User: The target is a HIT domain-containing protein from a Patescibacteria bacterium, possibly just one domain of it, and the binder is a 94-residue minibinder.

Target: MNMVKNNFPDVCGCCRDYVLPEKQKTVYQWELCSVIIPKKPSVDRKDGGHLILFPHRHITKRSDLLPNEAIALMRSSMIVEQALYDVLLSLGIDLVNVNIGDYGNRKADEPFEKRHLHLHFYGRVRDDKNFSHKEYLCLPPKGSKYYDSIVPFSEKDRKLLRKRIEELDNERRFDFGKN

Starting binder: SDDDEEELEELEQLERALSILLRQINEGAEDRDIRNALIVILQFYDDIDEDSRRRMERFAQSKGSLTEEDREELRRVIRRALRNVRREIRRRRR

Here is the predicted structure of the unmutated complex.
């Protein structure tokens, strides 16, 4: 199979996750985008967790999206958000909000090949002991001890999220036909 | 035993899930969110008493708007399920 020539799996993590997906990391893969569990999450699973959604084509900004990619990415983001609410509730995690953000890729000084558009999904729980859900999520600097104890979504969580995403993917309200 | 500990943990997780859903209903959660939560809770757990399960399934599968009366009945069903789960948790901790 021919890989898209604008992908850089040797130096771009998102490209690598699309071209060489890892079972324990990939939650779901659509035609134009994928949702994954980052290996080094910023929000602990008990505190709402952290997922990343990214378009497969290597672009750096949302304004670079083609129309069909923009529709696909928005649709997938809606499904991912709902799956987080549904699954975490059932696990007894009191998710009160999901912060969804594109922060312009913090590697602005890096070459184009290392920068890839991606959306963060940060769960926010009612009784978060680190960051009140009523305040901005002010993540500590890279290298902080805060990140040493952060637990990603487990393999069980991944399977539940995947199953729920599959169910939601087939719901009529998410049928974004082109007509 | 390890099985007993896992069963207790599942009951405690269920207690939290039902408590959260009850609060969301009290806070005016939308019908779709309530139904989604019911579907997933009923899929994950076997520990809900049969009467409560049957009534929750009816709401999860219902069509149309959940009336104020429907929401009041659902709250009563969830509170009953919570009491039963909490009683079983206390029993196992003894």
């Amino acid at each position: 199979m021919n890989m898209v020539k604008n992908n850089f799996p040797d130096v771009c993590g998102c490209c690598r996750d699309y071209v060489l997906p890892e079972k324990q990391k990939t939650v779901y893969q659509w035609e134009l985008c994928s949702v994954i569990i980052p290996k080094k999450p910023s929000v602990d699973r008990k505190d709402g967790g952290h997922l990343i959604l990214f378009p497969h084509r290597h672009i750096t900004k949302r304004s670079d999206l083609l129309p069909n990619e923009a529709i696909a990415l928005m649709r997938s983001s809606m499904i991912v958000e709902q799956a987080l609410y549904d699954v975490l509730l059932s696990l007894g995690i009191d998710l009160v909000n999901v912060n969804i953000g594109d922060y312009g890729n913090r590697k602005a000084d890096e070459p184009f090949e290392k920068r890839h558009l991606h959306l963060h999904f940060y769960g926010r729980v009612r009784d978060d002991k680190n960051f009140s859900h009523k305040e901005y999520l002010c993540l500590p600097p890279k290298g902080s001890k805060y990140y040493d104890s952060i637990v990603p979504f487990s393999e069980k969580d991944r399977k539940l999220l995947r199953k729920r995403i599959e169910e939601l993917d087939n719901e009529r309200r998410f049928d974004f036909g082109k007509n | 035993s390890d099985d007993d500990e896992e069963e207790l943990e599942e009951l405690e997780q269920l207690e939290r899930a039902l408590s959260i859903l009850l609060r969301q209903i009290n806070e005016g959660a939308e019908d779709r969110d309530i139904r989604n939560a019911l579907i997933v809770i009923l899929q994950f757990y076997d520990d809900i008493d049969e009467d409560s399960r049957r009534r929750m399934e009816r709401f999860a599968q219902s069509k149309g708007s959940l009336t104020e009366e429907d929401r009041e009945e659902l709250r009563r069903v969830i509170r009953r399920a919570l009491r039963n789960v909490r009683r079983e948790i206390r029993r196992r901790r003894r």

Where does the binder sit?

Expert: Its first two helices face the target's stretch from Gln82 to Leu95, where a helix runs into a loop. The site also includes the target's Arg126 and a patch from Leu160 to Arg173. All structures and binding effects here are computed, not measured.

User: Starting from that design, assess whether R23H damages binding to the target.

Expert: It does; predicted binding suffers. The binder's Arg23, in helix 1, forms a salt bridge with the target's Asp94 and lies against its Arg126. With histidine, no reliable bound arrangement emerges, perhaps because this shorter, mostly neutral side chain cannot replace the bridge. The starting design remains the current lead.

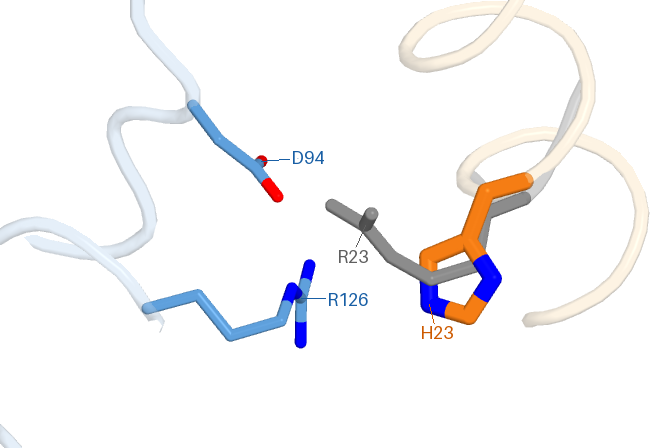
R23H beside the target's Asp94 and Arg126, with the old side chain gray, the new one orange and target residues blue. Only one of the repeated predictions is pictured each time, with dashes for its possible hydrogen bonds; only those that persist from model to model count as bonds in the text.

User: For the Q43K variant, indicate the direction of any change in binding.

Expert: Downward: predicted binding deteriorates. The binder's Gln43, in helix 2, only grazes the target's Lys163 and Glu167. Lysine gains a salt bridge with Glu167 but brings its positive charge near the target's Arg164, which may cost more than the bridge earns. The substitution is dropped.

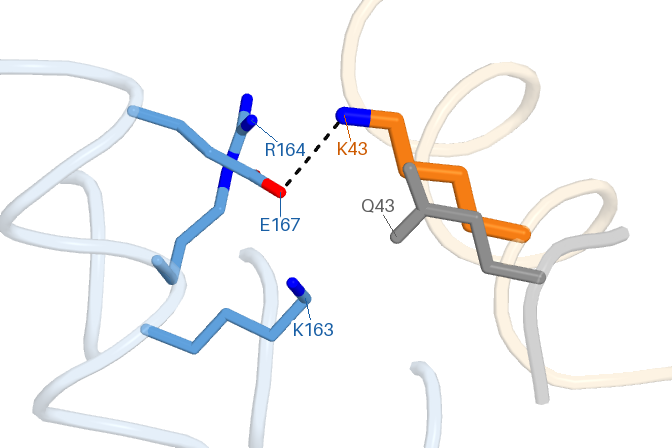
Q43K with the target's Lys163, Arg164 and Glu167.

User: Would a variant with Q13I, I20V and F44N be a stronger or a weaker candidate?

Expert: Much stronger, the predictions suggest. In helix 1, Ile13 keeps glutamine's contact with the target's Leu91, now as a nonpolar pairing, and the smaller Val20 still meets its Leu89, Gly92 and Asp94. In helix 2, Asn44 trades phenylalanine's contact with the target's Leu160 for a hydrogen bond to its Ser90. The binder's Gln24 also gains a hydrogen bond to Asp94. No substitution can be credited alone, and all three enter the current lead.

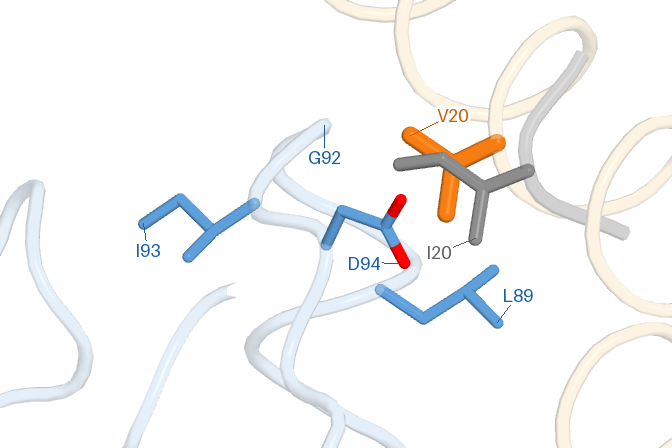
I20V with the target's Leu89, Gly92, Ile93 and Asp94.

User: Assess whether adding Q24R and I41L damages binding.

Expert: It doesn't; predicted binding improves. In helix 1, Arg24 gives up glutamine's bond to the target's Asp94, but hydrogen-bonds to the backbone of its Tyr85 and Leu95 and rests on its Leu89. Arginine suits such a spot, having a long stem and a tip that donates hydrogen bonds. In helix 2, Leu41 keeps isoleucine's contact with Leu89 but not with the target's Ser90, while the binder's Val20 leaves the target's Gly92. The pair joins the current lead.

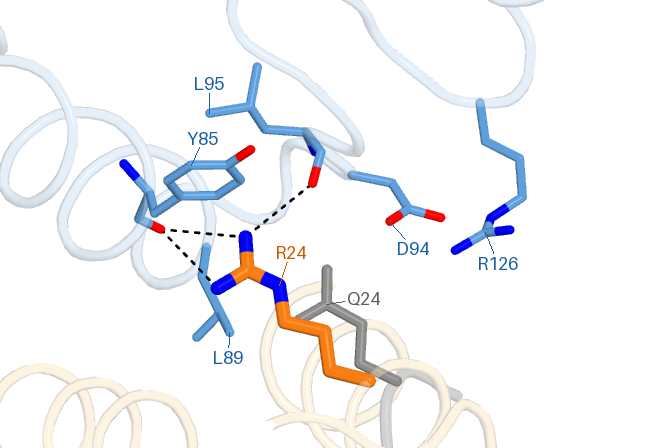
Q24R with the target's Tyr85, Leu89, Asp94, Leu95 and Arg126.

User: Which way does binding move with L21I, R23M and Q43I?

Expert: Sharply downward in the prediction. In helix 1, Ile21 still touches the target's Leu89, but the uncharged Met23 loses the salt bridge to its Asp94. Ile43 exchanges the hydrogen bond that Gln43 now makes to the target's Glu167 for contact with its Lys163. The binder's Arg24 picks up a bridge to Asp94, close to the target's like-charged Arg126, and the binder's Arg16 leaves Gly92. The lost polar pairings are plausible causes, though this step cannot separate them. None is kept.

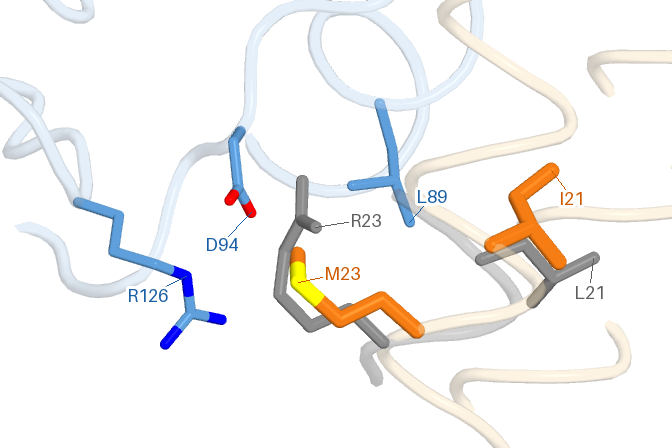
R23M and L21I with the target's Leu89, Asp94 and Arg126.

User: Would E27A, R32L and L41R together make a stronger or a weaker candidate?

Expert: Far weaker, as modelled. Ala27, in helix 1, loses glutamate's salt bridge to the target's Arg126. Leu32, in helix 2, keeps contact with the target's Arg173 without arginine's like charge. Arg41 leaves the target's Leu89 and hydrogen-bonds to the backbone of its Ser90. The binder's Arg24 also loses Leu89, and its Gln43 and Asn44 lose their hydrogen bonds. Together these losses probably outweigh any relief from repulsion, and the current lead stands.

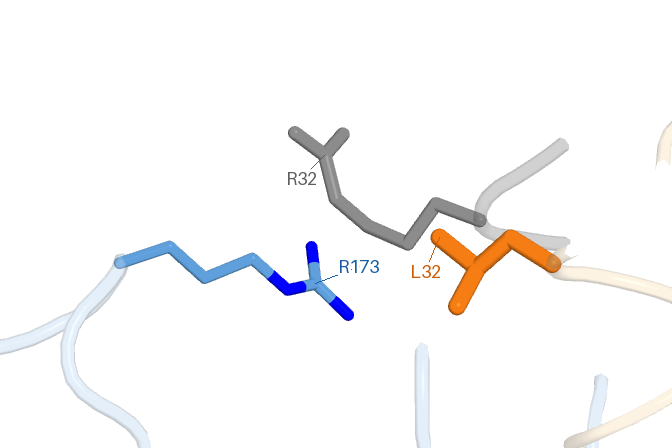
R32L with the target's Arg173.

User: Assess whether R24N with Q43E damages binding.

Expert: It does; computed binding suffers. The shorter Asn24 hydrogen-bonds to the target's Arg126 but gives up arginine's backbone bonds and its contact with Leu89. Glu43 replaces a hydrogen bond to the target's Glu167 with neighboring negative charges. Either could be responsible. The binder's Val20 and Leu41 regain the target's Gly92 and Ser90, while its Arg16 loses Gly92. Both substitutions are discarded.

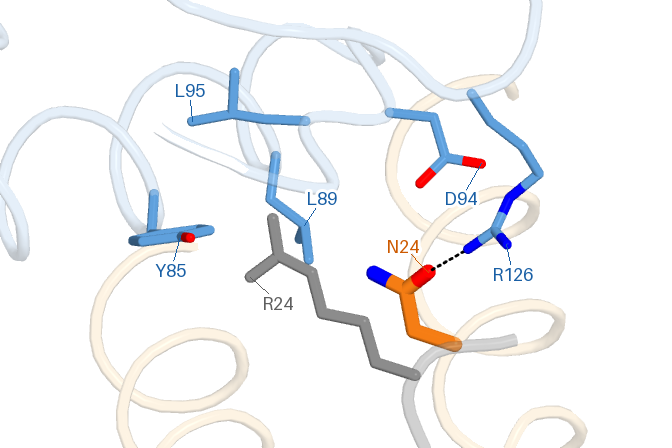
R24N with the target's Tyr85, Leu89, Asp94, Leu95 and Arg126.

User: For Y45N, indicate the direction of any change.

Expert: Upward: predicted binding improves. In the binder's loop after helix 2, Asn45 hydrogen-bonds to the backbone of the target's Ser90, just as tyrosine does. The binder's Asn44 now also nestles against Ser90, while its Val40 loses that contact. A smaller side chain may let the loop settle better, though the contacts do not clearly explain the gain. Y45N enters the current lead.

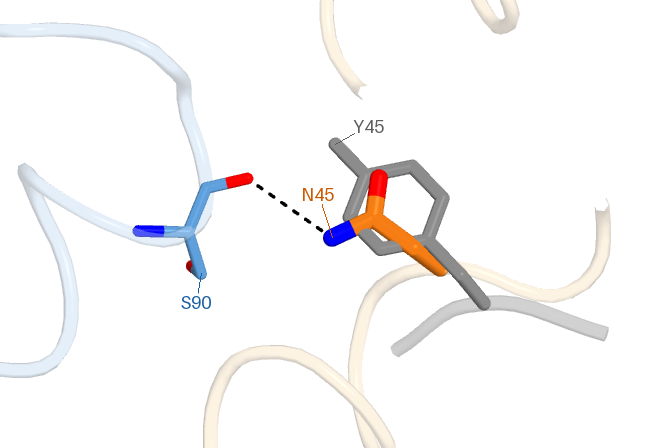
Y45N with the target's Ser90.

User: Would L66I with V85A be stronger or weaker?

Expert: Neither; it is predicted to be about equivalent. The binder's position 66, in a loop, and position 85, in helix 4, make no lasting contact with the target before or after. The current lead stays.

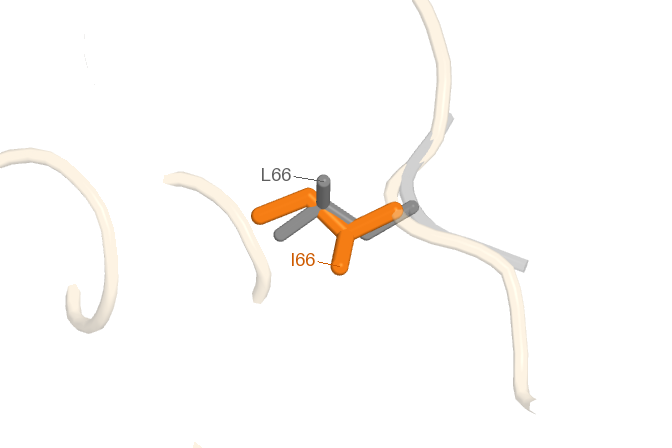
L66I, with no target residue near enough to draw.

User: Assess whether D3E, S65E and R92L damage binding.

Expert: They don't; predicted binding is stable. These binder positions, in helix 1, a loop and helix 4, stay off the interface, which probably explains why even altered charges matter little. They are not adopted.

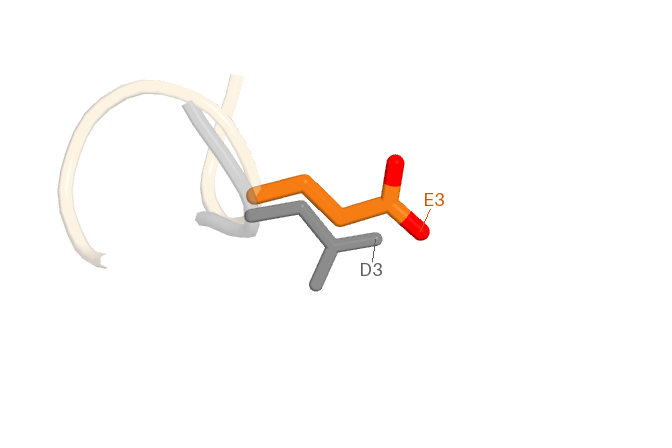
D3E, with no target residue close by.

User: Which way does E15D move binding?

Expert: No directional change is predicted. The binder's position 15 lies in helix 1, but neither glutamate nor the shorter aspartate engages the target. Glu15 stays.

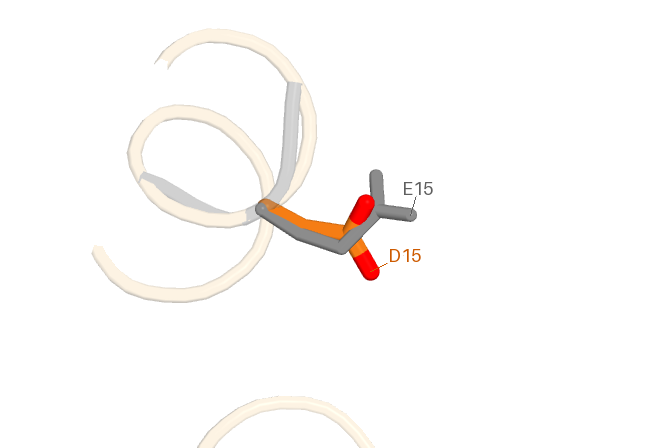
E15D, with no target residue within drawing range.

User: Would A17Y be a stronger or a weaker candidate?

Expert: Much weaker, by prediction. The binder's Ala17, in helix 1, sits against the target's Ser90. With tyrosine there is no trustworthy model of the complex, suggesting that the ring cannot fit where a methyl group does. Alanine is retained.

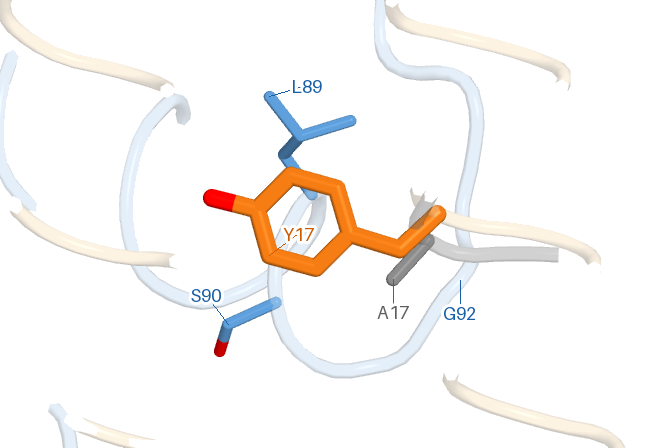
A17Y with the target's Leu89, Ser90 and Gly92.

User: Assess whether V40I damages binding.

Expert: It does; predicted binding suffers badly. The binder's Val40, in helix 2, fits against the target's Asp86, Val87 and Arg164, and isoleucine loses Val87. The binder's Leu21 also leaves the target's Leu89, and its Gln43 and Asn45 lose their hydrogen bonds. One extra carbon seems enough to unseat the binder from a tight fit, so valine stays.

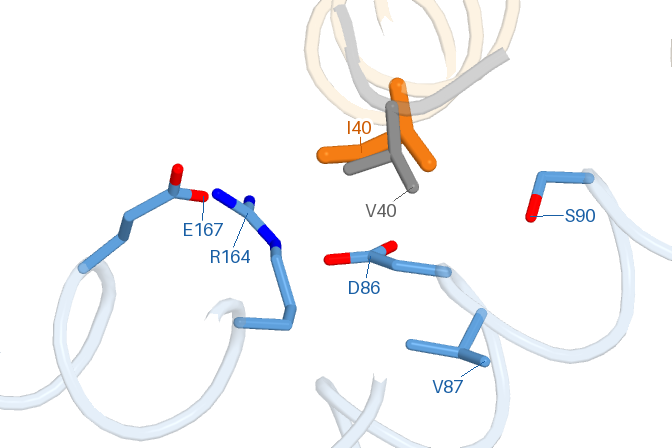
V40I with the target's Asp86, Val87, Ser90, Arg164 and Glu167.

User: For D3E with S19T, indicate the direction of any change.

Expert: Computed binding stays about level. Both are conservative substitutions in the binder's helix 1, and neither position holds on to the target in either form. The current lead is unchanged.

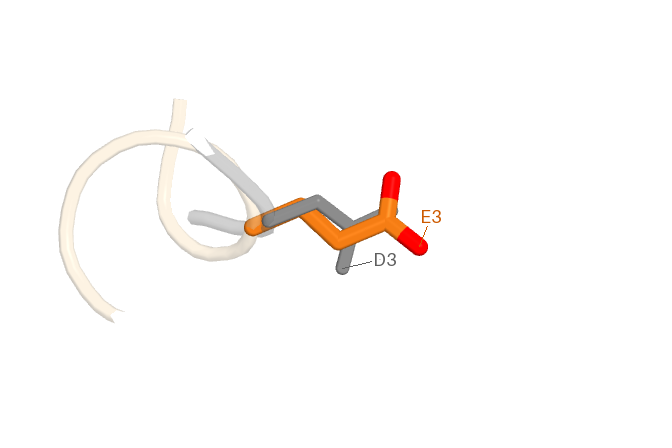
D3E, without any nearby target residue to show.

User: Would R24L be stronger or weaker?

Expert: Weaker, the model suggests. The binder's Arg24 hydrogen-bonds to the backbone of the target's Tyr85 and leans on its Leu89. Leucine's side chain cannot form that bond and only brushes Leu89, which the binder's Leu21 and Leu41 also lose. As with asparagine, a shorter side chain seems unable to do both of arginine's jobs. Arg24 stays.

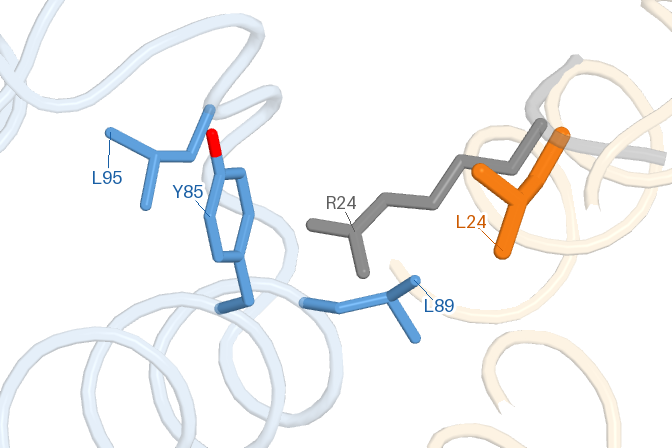
R24L with the target's Tyr85, Leu89 and Leu95.

User: Assess whether N84H with E88R damages binding.

Expert: It doesn't; modelled binding holds steady. Both positions are in the binder's helix 4 and stay clear of the target, even with the charge reversed at 88. Neither substitution is carried forward.

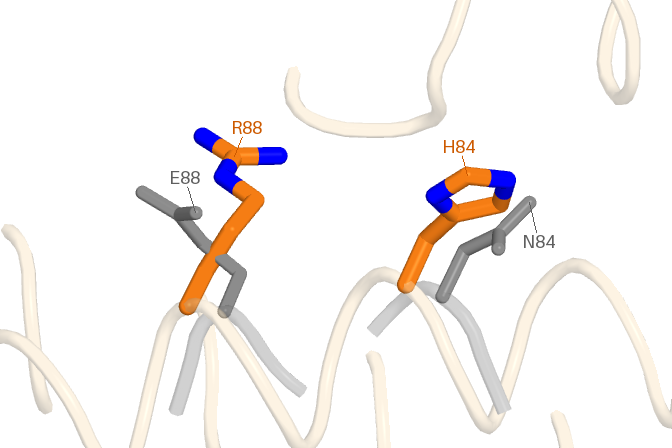
N84H and E88R, with no target residue near enough to draw.

User: Which way does binding move with S19T and V85A?

Expert: Neither way, as predicted. The old and new side chains, in the binder's helices 1 and 4, form no persistent target contacts. The current lead stands.

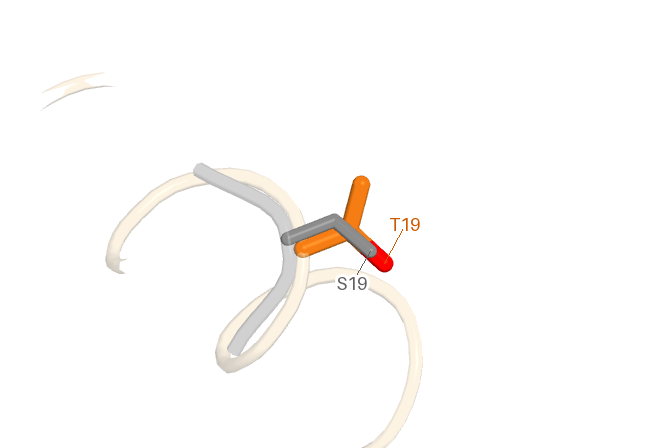
S19T, with no target residue close by.

User: Which design is best overall?

Expert: The one carrying Q13I, I20V, Q24R, I41L, F44N and Y45N. It is predicted to bind far better than the start, with a confidently modelled interface.

Final binder: SDDDEEELEELEILERALSVLLRRINEGAEDRDIRNALIVLLQNNDDIDEDSRRRMERFAQSKGSLTEEDREELRRVIRRALRNVRREIRRRRR

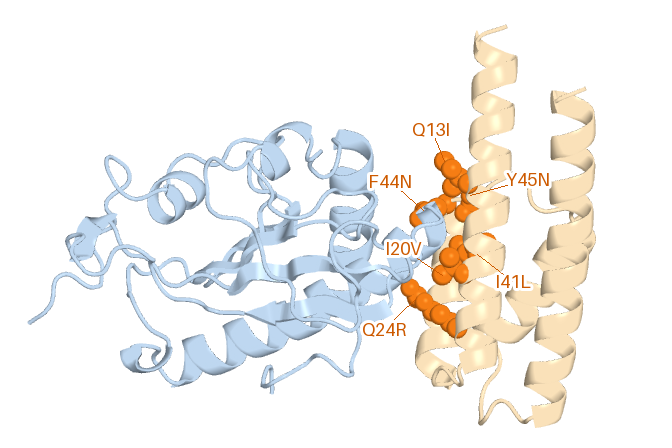
The final complex, with the target pale blue, the binder pale orange and side chains that differ from the start as orange spheres.

User: What does this target want from a binder?

Expert: The predictions favor a snug nonpolar center, with the binder's Val20, Leu21, Ala37 and Leu41 around the target's Leu89, and Ile13 on its Leu91. Size matters at binder positions 17 and 40, where alanine and valine fare far better than tyrosine and isoleucine.

Around that center they favor polar partners: the binder's Arg23 for the target's Asp94, Arg24 for the Tyr85 backbone and Leu89, neutral Gln43 for Glu167, and Asn44 and Asn45 for Ser90. The binder's Glu27 and Asn36 pair with the target's Arg126 and Arg164, although neither they nor several other positions are tested alone.

They disfavor added bulk at 17 or 40, shorter replacements for the arginines at 23 and 24, and lysine, or probably any charge, at 43. Substitutions tried away from the interface make little predicted difference.